The target was an EAL domain-containing protein from Mesorhizobium, possibly a single domain of it: MGVQAPVRHLENVAEELVREAFRGSQLGYIVSIKATIAVVRELGPDLSVTDCELVGMIVELATHEGLFIAFDVSES

The starting binder was a nanobody, numbered sequentially here rather than by an antibody scheme: QVQLVESGGGLVQAGGSLRLSCAASGRTSSIDIAGWFRQAPGKEREFVAAIFWSSGSAYYADSVKGRFTISRDNAKNTVYLQMNSLKPEDTAVYYCAAETRSPLIINRPESYAYWGQGTQVTVSS

Backbone model:
Amino acid sequence: MGVQAPVRHLENVAEELVREAFRGSQLGYIVSIKATIAVVRELGPDLSVTDCELVGMIVELATHEGLFIAFDVSES
Amino acid sequence: QVQLVESGGGLVQAGGSLRLSCAASGRTSSIDIAGWFRQAPGKEREFVAAIFWSSGSAYYADSVKGRFTISRDNAKNTVYLQMNSLKPEDTAVYYCAAETRSPLIINRPESYAYWGQGTQVTVSS
């Protein structure tokens, strides 16, 4: 739901793209954070949220969907 | 192209240990993730463990956590599966798998492009 304020326009778009990246996922799948960020950036090339913000959204949405997470983001 | 060859399978008593090896050849520098799947007769191939090549981070199926350890030796382009406290339920053909691009989902067979021929592990009671 779009319950968040004006900053949420960017967060709502990012959140929708994370949901799109997870489309078709099933309970118990282990999702790669690195790959999810890459998919989100491909789907939304003008997206201004940071990778740190995306990680938070990915963790929250994956947890809500019953997905497990591979924390494979490296400091580059 | 990446080629994978498993070894180390065999017959072992329940409670015993085996170590599987998976030697990679070809364009091995492009491997991002490698893993092990297993298939018992009449069942679908199931995830066992995966390891990210550069970081060494490892992930396991719940059924093997605490008993199996995946590792890799990047210099030898080899992935290992140390299997301890083996149970009859672990009896299966074990397949090594690898993928060169970061797959979104790491615990399904469809995420891996490269597969070995399989090695049989039989755990007797």

The site spanned the target's strand at I30 to S32, the loop before it, a helix bearing A35 and T36, and a patch around A70. The binder's CDR3 paired with the strand through the backbones of L104 and I106, while F52 and Y59 in CDR2 covered the patch. Each design was compared with the best so far, called the reference. All structures and effects here are unverified model predictions, not measurements.

## Design 1: positions 52, 102, 107

With F to H at position 52, S to D at 102 and N to M at 107, predicted affinity fell sharply. No reliable pose emerged. Binder N107 had hydrogen-bonded to the backbone of target G28 and I30, which methionine's side chain cannot do, though any of the mutations could have been responsible.

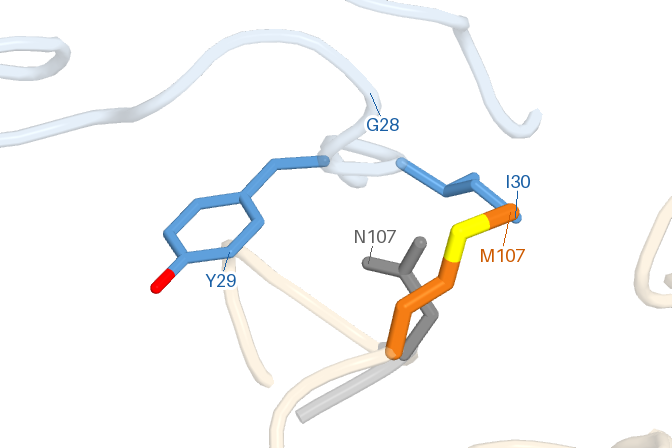
N to M at 107, overlaid on the earlier pose near G28, Y29 and I30, with the old side chain gray, the new orange and the target blue. Dashes in these pictures mark polar contacts in a single prediction; some don't hold up in repeat predictions, and the text doesn't count them.

## Design 2: positions 103, 104, 107

The mutations were P to I at position 103, L to F at 104 and N to Y at 107. A large loss of predicted binding followed, with no convincing pose. Larger side chains may have crowded CDR3 where it met the target's strand.

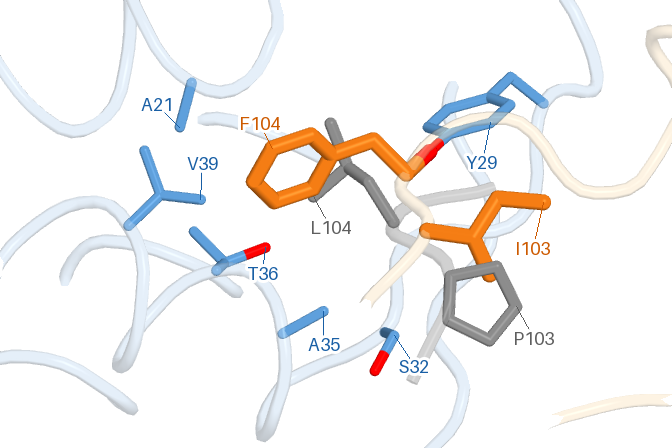
L to F at 104 and P to I at 103, near target S32, A35 and T36.

## Design 3: positions 105, 107

Given I to R at position 105 and N to Y at 107, the binder was expected to bind much less readily. Both original residues had rested against target Y29, and their replacements could not be placed confidently.

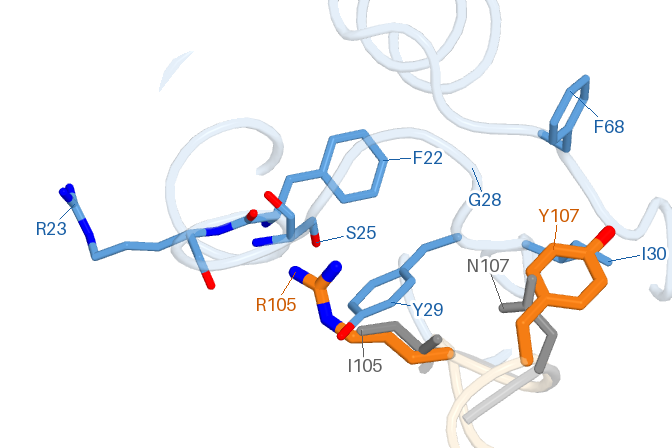
N to Y at 107 and I to R at 105, overlaid on the earlier pose near target G28, Y29 and I30.

## Design 4: position 102

S to T at position 102 improved predicted affinity, making this the reference. Serine had sat against target A35, whereas threonine only brushed S32, K34, A35 and D72. These light contacts did not clearly explain the gain, though threonine's branching may have steadied the loop.

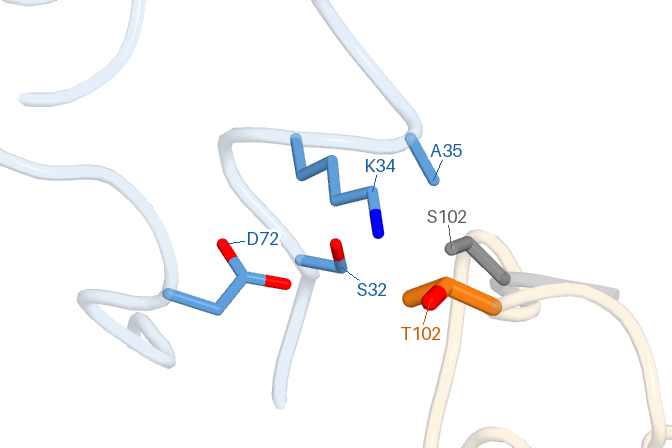
S to T at 102, near target S32, K34, A35 and D72.

## Design 5: positions 59, 103, 107

This design combined Y to K at position 59, P to N at 103 and N to G at 107. Modelled binding suffered badly, and the pose became uncertain. The binder gave up a ring against target A70, a rigid proline and the amide that had bonded to G28 and I30.

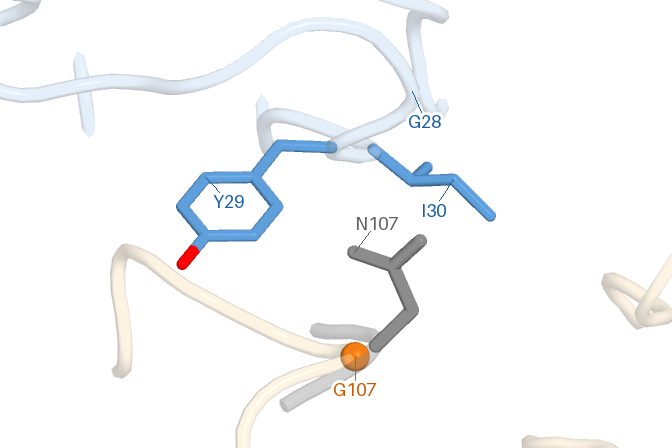
N to G at 107, overlaid on the earlier pose near target G28, Y29 and I30.

## Design 6: positions 52, 106, 107

Carrying F to T at position 52, I to T at 106 and N to P at 107, the binder was predicted to bind far less readily. It found no dependable pose. Threonine offered target I30 less hydrophobic surface than I106 had, and proline may have distorted the paired backbone.

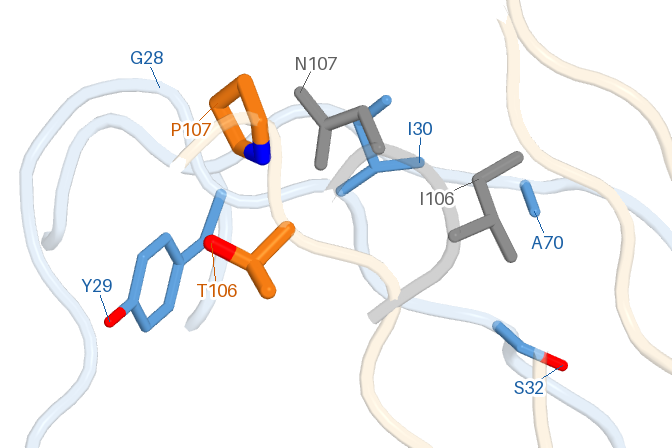
N to P at 107 and I to T at 106, near target G28, Y29 and I30.

## Design 7: position 102

T to E at position 102 lowered predicted affinity. Glutamate touched target A35 and formed a salt bridge with K34, but binder D32 lost its own bridge to that lysine. The design apparently just exchanged one bridge for another, while adding charge near target D72.

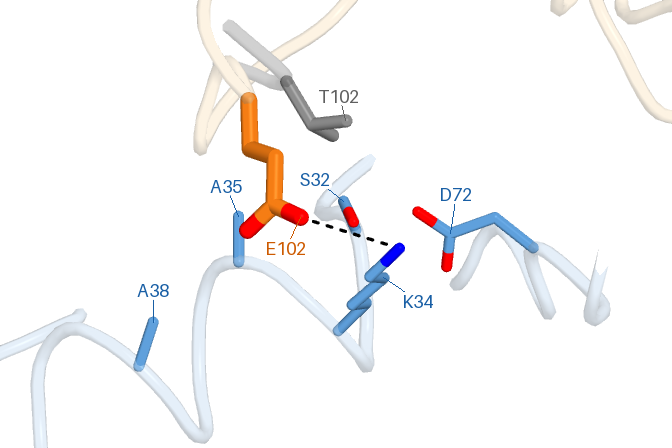
T to E at 102, near target K34, A35 and D72.

## Design 8: positions 52, 59, 106

The mutations were F to I at position 52, Y to F at 59 and I to P at 106. Predicted binding was severely impaired, with no credible pose. Proline lacks the backbone NH used in strand pairing, so it may have broken the link to target I30. The two CDR2 mutations also altered the contacts around A70.

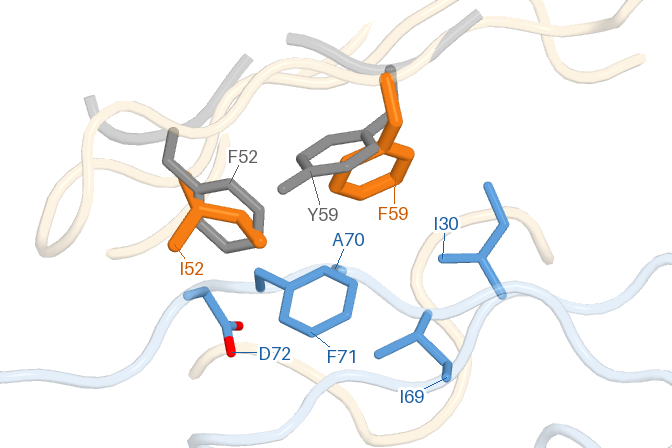
Y to F at 59 and F to I at 52, near target A70, F71 and D72.

## Design 9: position 104

With only L to F at position 104, the binder was expected to bind much less readily. Phenylalanine kept the backbone bond to target S32 and the contact with T36, and even reached V39. The contacts did not explain the drop, but a rigid ring may have fitted poorly against the helix.

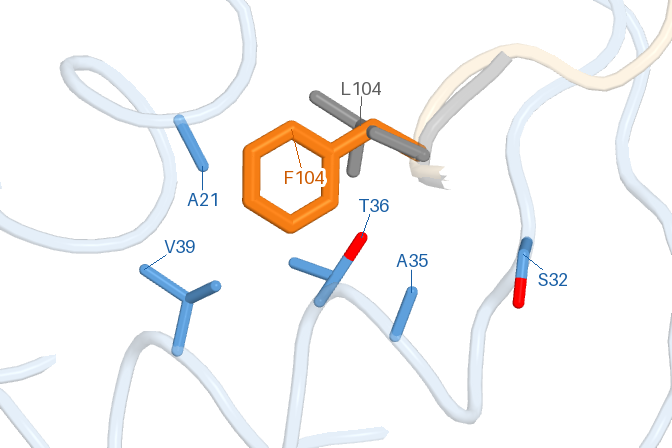
L to F at 104, near target S32, T36 and V39.

## Design 10: positions 52, 102, 103

After F to R at position 52, T to N at 102 and P to D at 103, predicted affinity declined steeply. The pose was unresolved. Two charges had replaced nonpolar residues near target A70 and A35, where burying them could be costly.

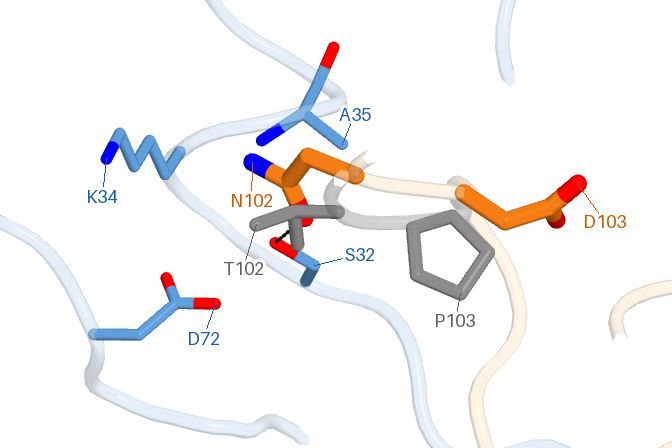
T to N at 102 and P to D at 103, near target S32, K34 and A35.

## Design 11: positions 32, 108

This design paired D to P at position 32 with R to I at 108. Predicted binding strengthened, and it became the reference. Isoleucine lay against target Y29 as arginine had, while proline gave up the K34 salt bridge. Elsewhere, binder F52 and S55 gained contacts with target E75, the serine through hydrogen bonds. CDR2 may have settled better, but neither mutation could be credited alone.

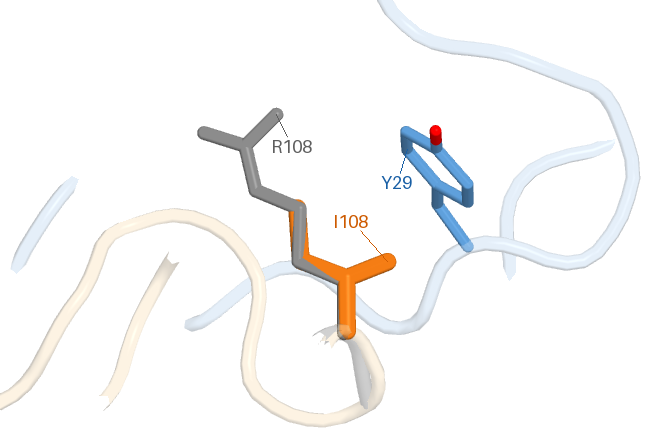
R to I at 108, beside target Y29.

## Design 12: positions 52, 55, 104

Given F to L at position 52, S to T at 55 and L to H at 104, the binder was predicted to bind far less readily. Leucine only grazed target D72, and threonine lost the bonds to E75. Histidine added hydrogen bonds to A21 and T36, but put a polar ring in largely hydrophobic surroundings. Either that or the loosened CDR2 could explain the result.

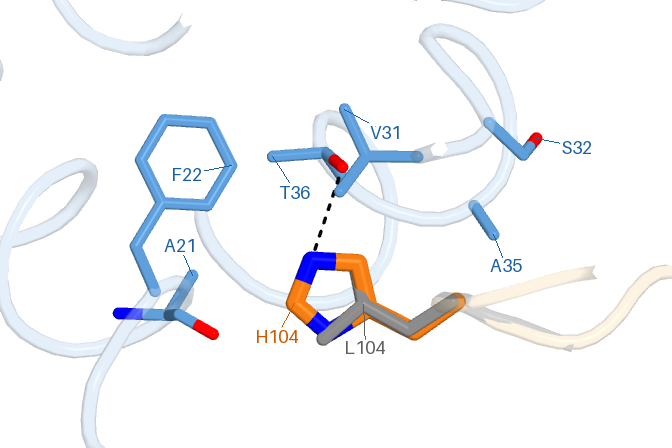
L to H at 104, among target A21, F22, V31 and T36.

## Design 13: positions 52, 104, 105

F to Y at position 52, L to I at 104 and I to V at 105 together raised predicted affinity, giving a new reference. Tyrosine's hydroxyl bonded to target D72, isoleucine traded T36 for A21, F22, A35 and V39, and valine stayed on Y29. Binder S54 gained hydrogen bonds to target E75 and S76, and binder R101 a salt bridge to E42, although Y59 lost its bond to target F71. The gain belonged to the combination.

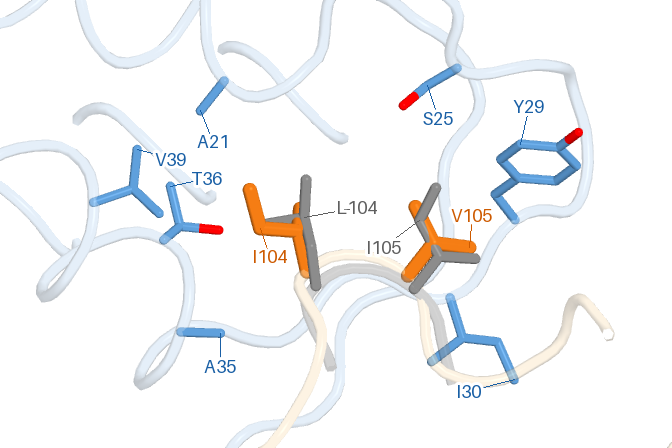
L to I at 104 and I to V at 105, near target A21, Y29, A35 and V39.

## Design 14: positions 32, 52

The mutations were P to K at position 32 and Y to R at 52. The result was a large loss of modelled binding. Lysine made no lasting contact, and although arginine formed a salt bridge with target D72, binder S54 lost its bonds to E75 and S76. The new bridge apparently could not compensate for a disturbed CDR2.

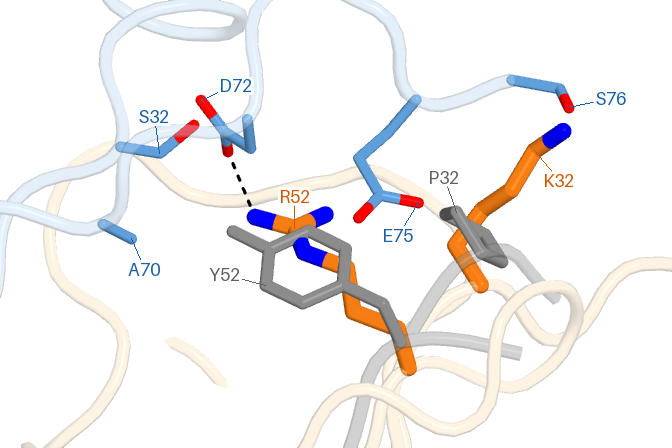
Y to R at 52 and P to K at 32, near target D72, E75 and S76.

## Design 15: position 104

With I to V at position 104, the binder was expected to bind about as before, and the reference stood. Valine lost target A21 and V39 but kept F22, A35 and the S32 backbone bond, which seemed sufficient.

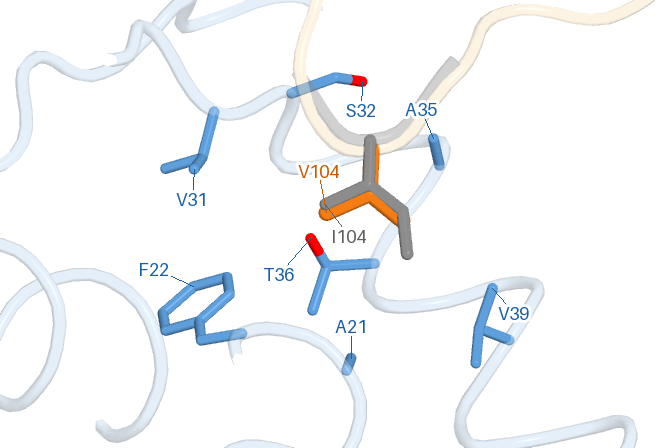
I to V at 104, near target A21, F22, A35 and V39.

## Design 16: positions 104, 105

I to V at position 104 with V to I at 105 left predicted affinity essentially level, and the reference stayed. V104 reached target V39 this time, and I105 touched S25 as well as Y29. Either branched residue appeared acceptable at 105.

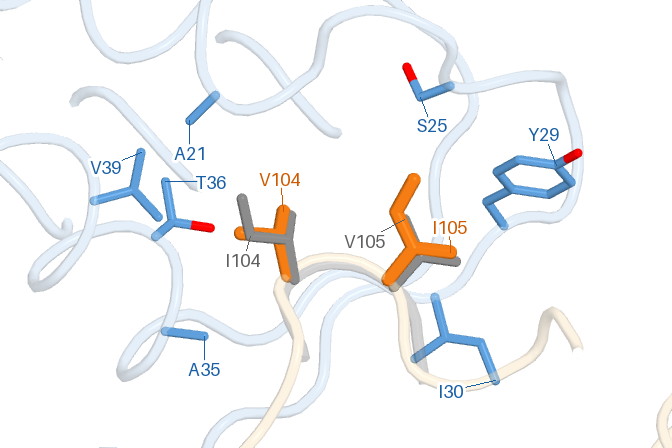
I to V at 104 and V to I at 105, near target S25, Y29, A35 and V39.

## Design 17: position 52

The sole mutation was Y to W at position 52. Predicted binding weakened. Tryptophan still lay against target D72 and E75, but the hydrogen bond to D72 disappeared, as did binder S54's bond to S76. This suggested that tyrosine's hydroxyl and size both suited the spot.

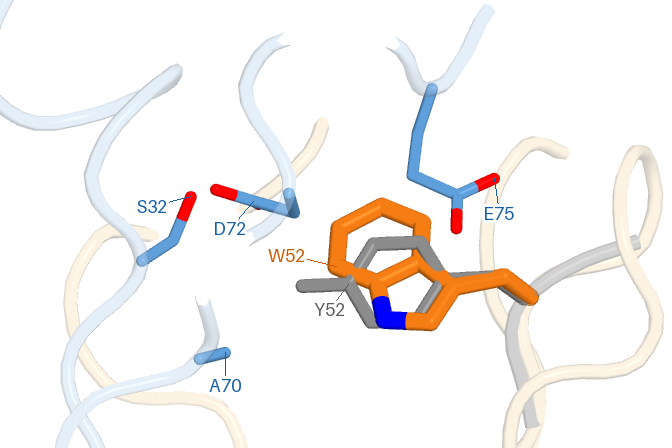
Y to W at 52, near target D72 and E75.

## Design 18: positions 54, 101

Carrying S to D at position 54 and R to Y at 101, the binder was predicted to bind less readily. Neither new residue held a contact, ending the bonds to target E75 and S76 and the bridge to E42. Binder Y52 and S55 also lost contacts with E75, which the aspartate may have repelled.

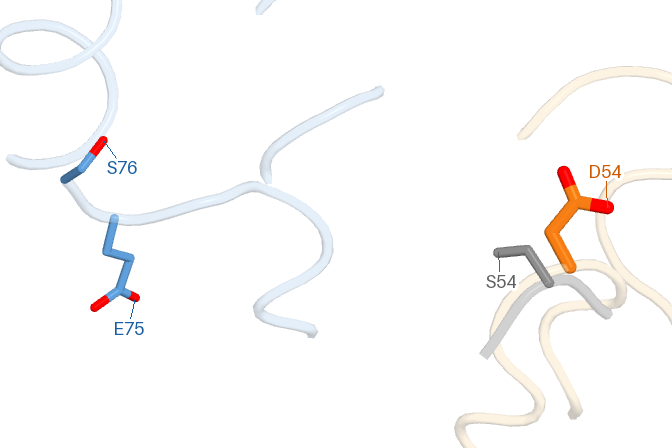
S to D at 54, near target E75 and S76.

## What the predictions favor

Design 13 was the best overall, with a confidently modelled interface and far better predicted binding than the start. It carried D to P at position 32, F to Y at 52, S to T at 102, L to I at 104, I to V at 105 and R to I at 108.

Its sequence was: QVQLVESGGGLVQAGGSLRLSCAASGRTSSIPIAGWFRQAPGKEREFVAAIYWSSGSAYYADSVKGRFTISRDNAKNTVYLQMNSLKPEDTAVYYCAAETRTPIVINIPESYAYWGQGTQVTVSS

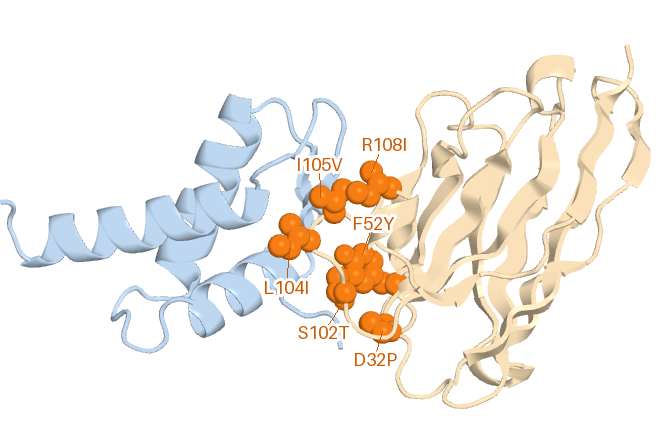
The final complex, with the target pale blue, the binder pale orange and mutated side chains as orange spheres.

The predictions favored a CDR3 that paired with target S32 and I30 through binder positions 104 and 106. Isoleucine or valine suited 104 and 105, and threonine beat serine and glutamate at 102. The best design also put I108 against target Y29 and kept N107 bonded to the target backbone. Every design replacing N107 lost its pose, though none changed it alone.

On the target's acidic side, the predictions favored tyrosine at binder position 52 for D72, small hydroxyl side chains at 54 and 55 for E75, and arginine at 101 for E42, with Y59 covering I30 and A70. Only position 52 among these was tested alone. The results argued against rings at 104 and tryptophan at 52 and, less directly, against proline at 106 or 107 and an acid at 54.